User: Which surface of the DUF3052 domain-containing protein from Pseudomonadota does this 79-residue minibinder cover?

Target: MNEKTVADKMFLRTAKSMLVLNGQVNPNVAAQMPAEIVKEGDGPFDVILMFCMHRKDLEHYFDIAKRKLGEKGSLWIAYLKQTASKATDINRDSINAYAKENGITGVAMISIDGDWSALRLKRIEI

Starting binder: MSLEERIERLVDLGFDIVLEAVANGQIDSDAYLIPGLGPPLDLTEEDVEELRSYDPDRPETRERVRAFLRRRIRAALGQ

Co-folded model of the target and the binder:
């Protein structure tokens, strides 16, 4: 029986470049990203993964991600599940509402582990 | 806009993401979100099994993905 990794769930095999933002809040998951595509710099990136514990993380890193995300790229916002025993002021719905005000909309979600989920978002096409 | 036109618009908005999942054999999302639908489309075990059964190499698979979305969107709209 094959287990899917987080990277497999994120469709990273077709990505040529990836940026990880705020990875220090979940170093175990950040370390699972394929090192050969994780890069630094101005982008544009095919995939951006940003980890958010709180609304302030979302607001700070979203501006960076929006600037650097490729036109057809995927933004993944990792956030704490409401069933995790940690208090947080964001969730899937509030993250999606915030992103939509900024031209990027949620299209899918995954569970990362018992505490974390991720929302996949893409630029709204004109 | 008629109800049928609205449904087809929503199908179009969800199509590429679901087709990508089928084409890669990776039905690993817990839900899909379609702009303008409102609630997420939470995937049941039956939904996952259905999508996994689609053969990405068959020419009719694109229409099967559209039919899947149409059915789920109608259900979400109470139709």
């Amino acid at each position: 029986m094959n287990e899917k990794t987080v990277a497999d769930k994120m469709f990273l095999r077709t990505a040529k470049s990836m940026l990880v933002l705020n990875g220090q809040v979940n170093p175990n998951v950040a370390a699972q990203m394929p090192a050969e595509i994780v890069k630094e710099g101005d982008g544009p990136f095919d995939v951006i993964l940003m980890f958010c514990m709180h609304r302030k993380d979302l607001e700070h890193y979203f501006d960076i991600a929006k600037r650097k995300l490729g036109e057809k790229g995927s933004l993944w916002i990792a956030y704490l599940k409401q069933t995790a025993s940690k208090a947080t002021d964001i969730n899937r719905d509030s993250i999606n509402a915030y992103a939509k005000e900024n031209g990027i909309t949620g299209v899918a979600m995954i569970s990362i582990d018992g505490d974390w989920s991720a929302l996949r978002l893409k630029r709204i096409e004109i | 806009m008629s109800l049928e036109e609205r449904i087809e618009r929503l199908v179009d908005l969800g199509f590429d993401i679901v087709l990508e999942a089928v084409a890669n054999g990776q039905i690993d999302s817990d839900a899909y979100l379609i702009p303008g639908l409102g609630p997420p489309l939470d995937l049941t075990e039956e939904d996952v099994e259905e999508l996994r059964s689609y053969d990405p190499d068959r020419p009719e698979t694109r229409e099967r993905v559209r039919a899947f979305l149409r059915r789920r969107i109608r259900a979400a709209l109470g139709q």

Model: It covers the target's strand from G106 to S111 and a neighbouring patch around F11. Binder residues D30, A31 and L33 pair with that strand through backbone hydrogen bonds. The binder's E20, N24 and Q26 gather around target F11, and E20 forms a salt bridge with target R120. All structures and changes in binding here are computed, not measured.

User: With that design as the baseline, what does E20Q+Q26H+D28E do to the binder?

Model: It underperforms badly in silico, and no reliable binding mode emerges. Neutral glutamine cannot keep the salt bridge to target R120, while the other substitutions alter residues that touch target K4, D8, K9 and F11. Their effects cannot be separated.

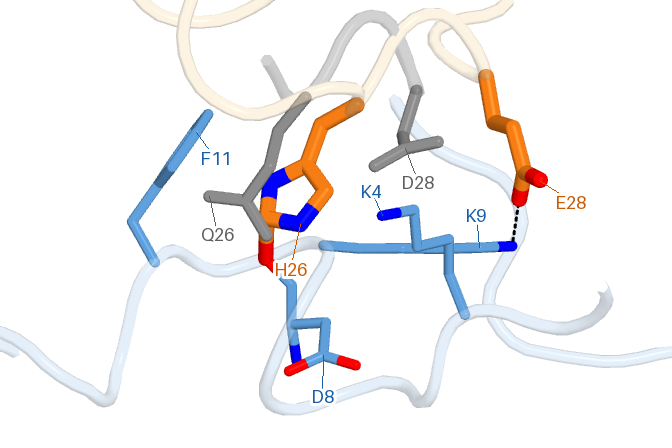
Q26H+D28E, with old side chains gray, new ones orange, and target K4, D8, K9 and F11 blue. Each close-up shows one of several predicted models, with close polar atoms joined by dashes; a bond that most other predictions lack is treated as absent in the text.

User: What about L33M?

Model: It is predicted to be harmful. On the binder's strand, leucine lies against target G106, V107, A108 and L119. Methionine keeps the backbone bond to V107 but loses the A108 contact, suggesting that branched leucine fits this hydrophobic patch better.

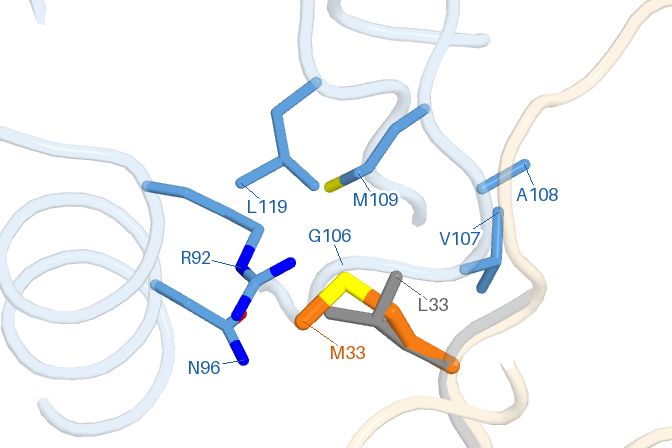
L33M among target R92, N96, G106 to M109, and L119.

User: And Q26A+A31G+R52E?

Model: This step is predicted to be very harmful, leaving the binder without a dependable placement. In the baseline, binder Q26 touches target D8 and F11, binder A31 meets target M109, and binder R52, on the second helix, has no lasting partner. No single substitution can be blamed.

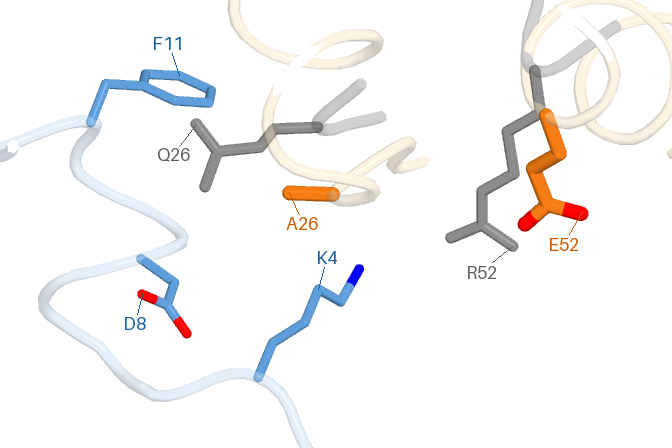
Q26A+R52E, shown with target K4, D8 and F11.

User: How does I17T+N24Q+Q26A fare?

Model: It outperforms the start in silico and becomes the baseline. On the binder's first helix, T17 still touches target V107, and Q24 still touches target F11. In the following loop, A26 stays against F11 but gives up the hydrogen bond to target D8. Binder D30 replaces A31 in packing against target M109, and binder P35 reaches target T105. The gain belongs to the combination, though the D8 bond appears dispensable here.

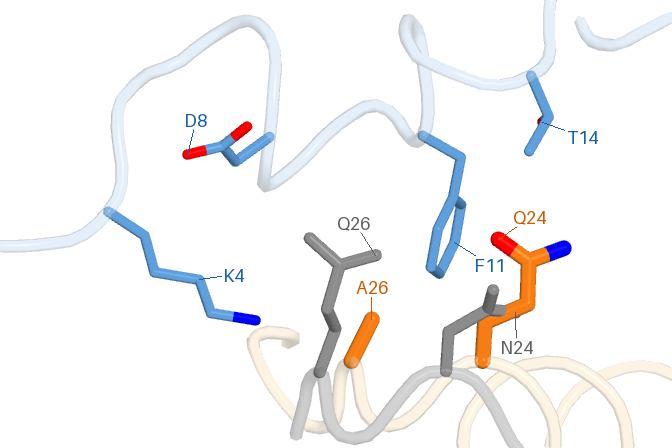
N24Q+Q26A near target K4, D8, F11 and T14.

User: What does T17V+Y32F+L33E do?

Model: It is predicted to be severely harmful, and the binder's position becomes uncertain. Binder T17 and Y32 normally meet target V107 and A108. A plausible cause is the charge that L33E brings to the hydrophobic patch, though this step does not isolate it.

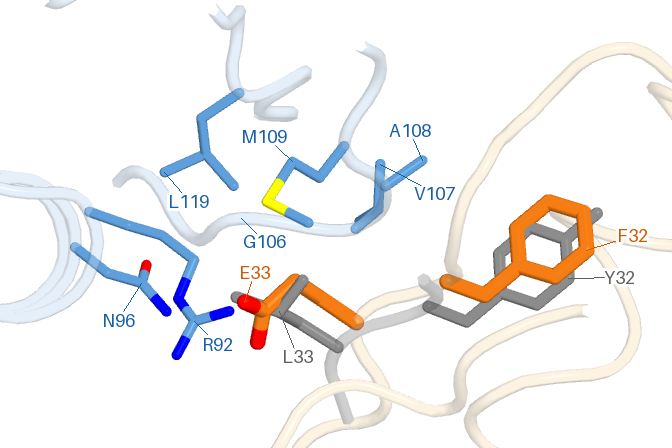
Y32F+L33E with target R92, N96, G106 to M109, and L119.

User: What happens with A31G alone?

Model: It underperforms by a wide margin in silico. The backbone bond to target M109 survives, but binder L33 shifts from target A108 to M109, and binder P35 leaves target T105. Glycine's flexibility may loosen the binder's strand.

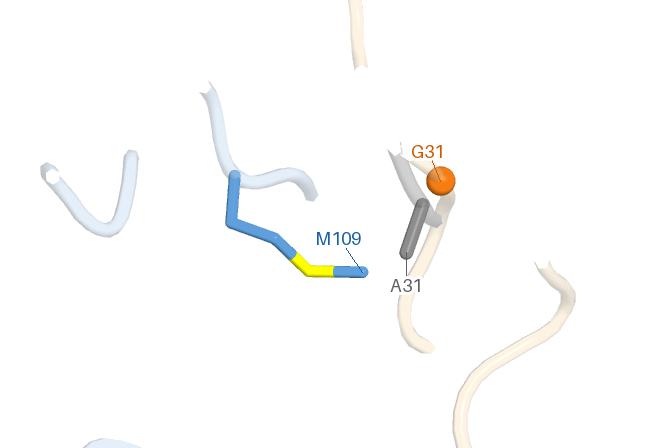
A31G beside target M109.

User: And S29V?

Model: This substitution is predicted to be very helpful, and it joins the baseline. In the loop before the binder's strand, serine only grazes target A108, M109 and I110. Valine instead rests against target F11, and binder A21 now meets that ring too. A small nonpolar side chain probably extends the hydrophobic cluster around it.

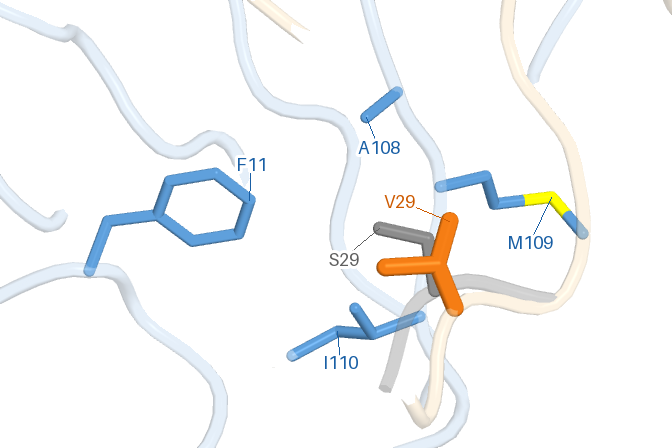
S29V with target F11, A108, M109 and I110.

User: How about A21L+G25N+D28I?

Model: In silico it greatly underperforms, with no trustworthy arrangement of the complex. In the baseline, binder A21 touches target F11, while the loop's G25 makes a backbone hydrogen bond to target K4 and D28 a salt bridge to target K9. Leucine may crowd the ring, asparagine may strain the loop, and isoleucine cannot pair with a charge.

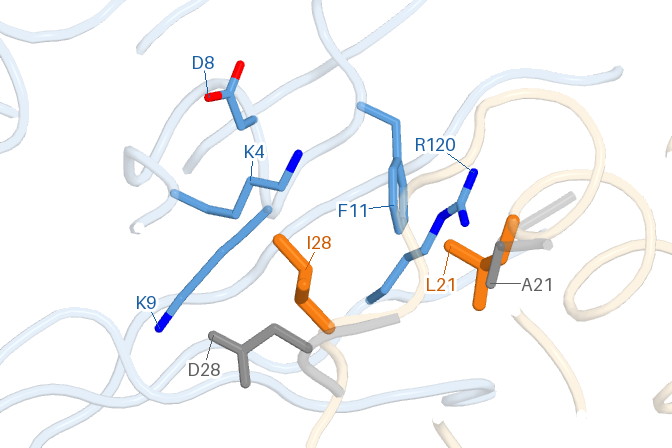
A21L+D28I with target K4, D8, K9, F11 and R120.

User: What comes of G14L+A23E+A31G?

Model: The combination is predicted to be very harmful. On the binder's first helix, L14 gains a contact with target V107, while E23 loses alanine's faint touch on target R13. Binder L33 again leaves target A108, as with A31G alone, which makes that glycine a suspect.

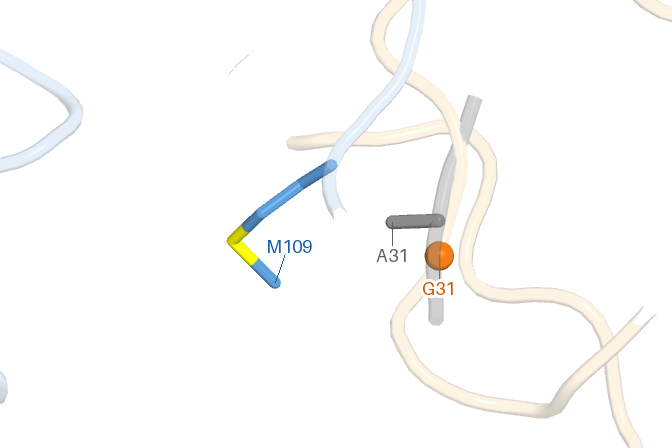
A31G next to target M109.

User: And G25A+A26Y+L33K?

Model: It underperforms heavily in silico and cannot be placed reliably. The loop substitutions enlarge small binder residues beside target K4 and F11, and lysine brings a charge to the patch around target V107 and L119. Any of these could contribute.

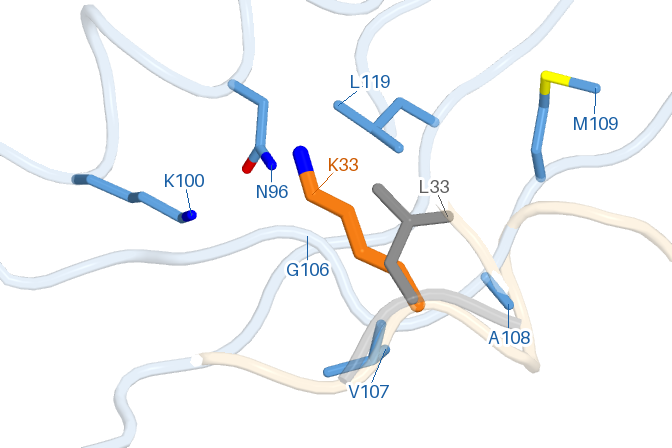
L33K laid onto the earlier design's pose, with target N96, K100, G106 to M109, and L119.

User: What does A31G do now that the binder has V29?

Model: It is still predicted to be harmful. The backbone bond to target M109 holds, but binder L33 trades target A108 and L119 for M109. New contacts from binder V29 to target I110 and binder P40 to target M109 apparently do not compensate. Alanine may help by keeping the nearby leucine seated.

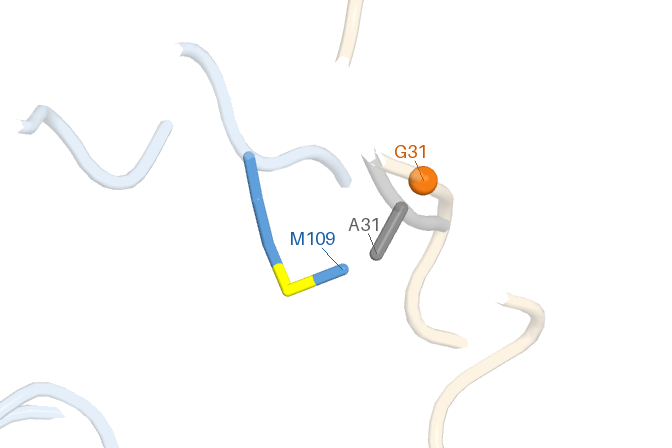
A31G and target M109.

User: What about T17Q+E20Q+Q24T?

Model: These substitutions are together predicted to be highly harmful, with no clear binding mode. They alter the helix face that meets target V107, F11 and R13. E20Q again removes the charge that pairs with target R120, but its share of the loss is unknown.

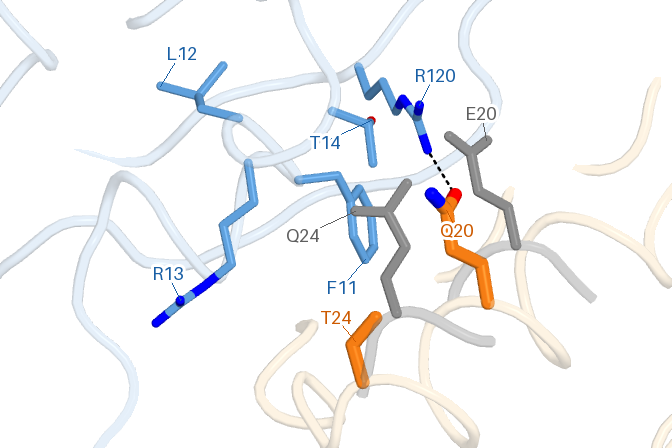
E20Q+Q24T with target F11 to T14, and R120.

User: How does P40V fare?

Model: It underperforms sharply in silico, leaving the docking uncertain. This binder proline only brushes target R92, so the contacts do not explain the result. Its rigid ring may shape the loop it sits in.

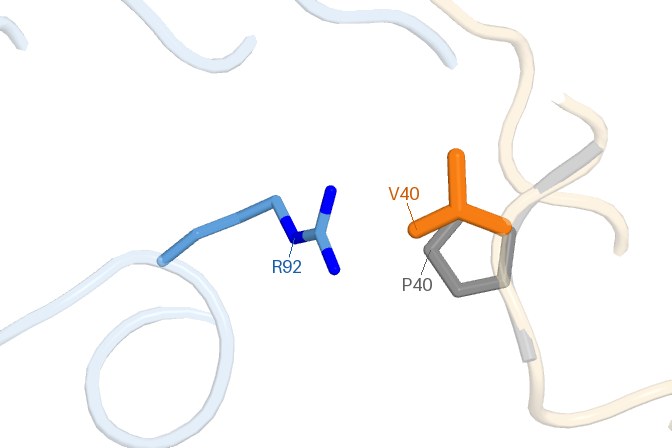
P40V with target R92.

User: And Q24N, restoring the starting residue?

Model: The reversal is predicted to be harmful. Asparagine still touches target F11, but the backbone hydrogen bond with target R13 disappears. Glutamine's extra length seems to suit this end of the helix.

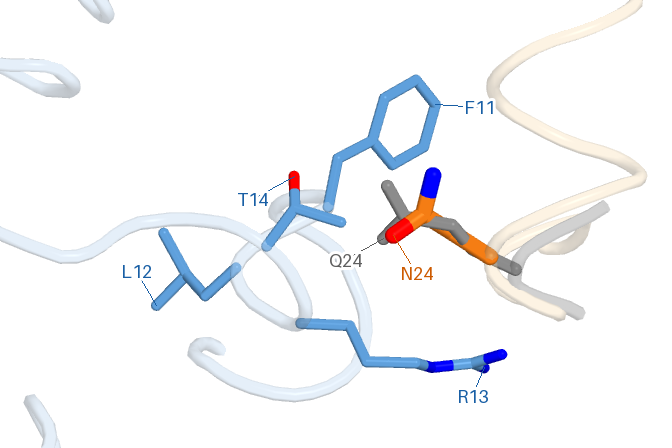
Q24N beside target F11, L12, R13 and T14.

User: What does Y32F do by itself?

Model: It is predicted to be harmless but no help, so the baseline keeps tyrosine. Tyrosine lies against target A108, whereas phenylalanine only skims V107 and A108, and binder V29 picks up target I110. The hydroxyl appears to matter little.

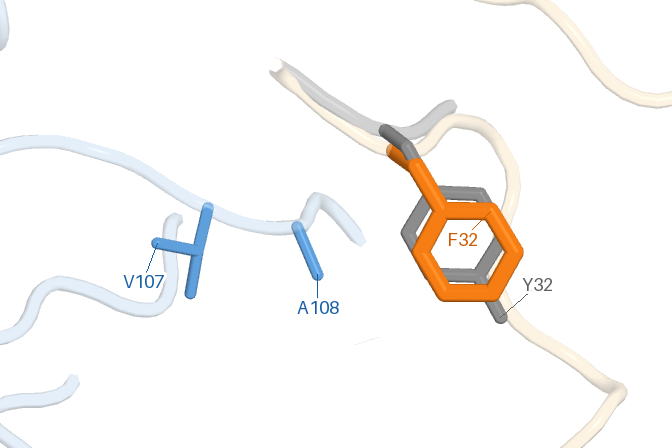
Y32F with target V107 and A108.

User: How about L13E+Q24E+A26G?

Model: This step underperforms markedly in silico. Binder E13 loses a slight touch on target I124, and binder G26 leaves target F11, only grazing K4. Yet binder E24 touches target F11 and hydrogen bonds to the R13 backbone, binder I27 gains target K9 and F11, and binder A31 gains target M109. The contacts give no clear explanation, though a looser loop or the added charges may be costly.

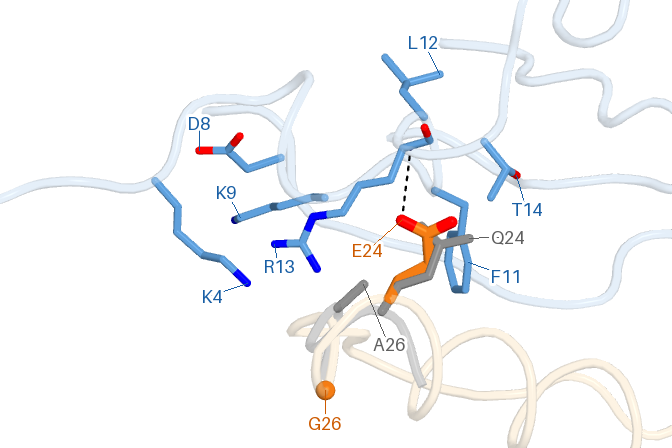
Q24E+A26G with target K4, D8, K9 and F11 to T14.

User: And A23G?

Model: It matches the baseline in silico, more or less, and is not kept. Alanine's light contact with target R13 gives way to a backbone hydrogen bond, perhaps offset by glycine's tendency to weaken helices.

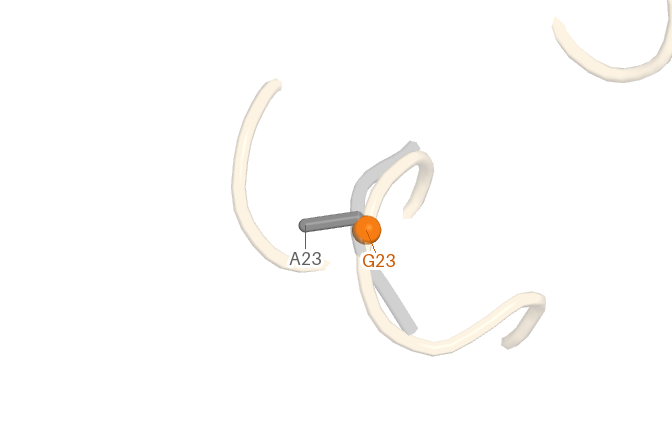
A23G, with no target residue close enough to be drawn.

User: Which design is best overall?

Model: It carries I17T+N24Q+Q26A+S29V and far outperforms the start in silico, with a confidently predicted interface.

Final binder: MSLEERIERLVDLGFDTVLEAVAQGAIDVDAYLIPGLGPPLDLTEEDVEELRSYDPDRPETRERVRAFLRRRIRAALGQ

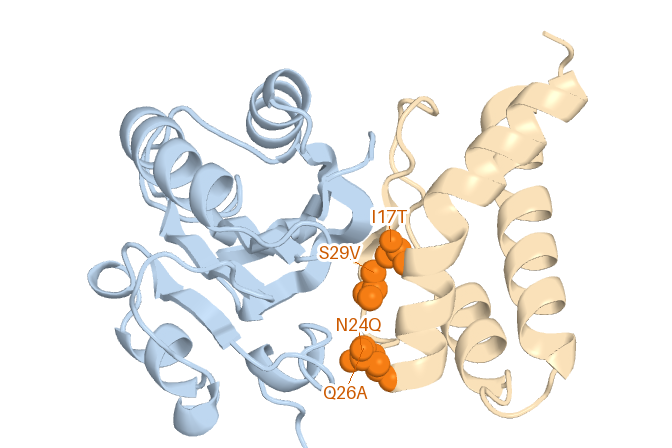
The final complex, with the target pale blue, the binder pale orange, and I17T+N24Q+Q26A+S29V as orange spheres.

User: What does this target want from a binder?

Model: The predictions favor a binder strand, D30 to L33, paired with the backbone of target V107 and M109. They prefer alanine at 31 and leucine at 33, while 32 accepts tyrosine or phenylalanine. They also favor surrounding target F11 with small nonpolar binder residues, namely A21, A26 and especially V29, alongside glutamine at 24. The best design keeps binder T17 against target V107 and salt bridges from binder E20 and D28 to target R120 and K9, though none of these is varied alone.

The predictions argue against glycine at binder position 31, methionine at 33, asparagine at 24 and valine in place of P40. Charges at 33 and bulkier residues around target F11 also look unfavorable, but that evidence comes only from combined substitutions.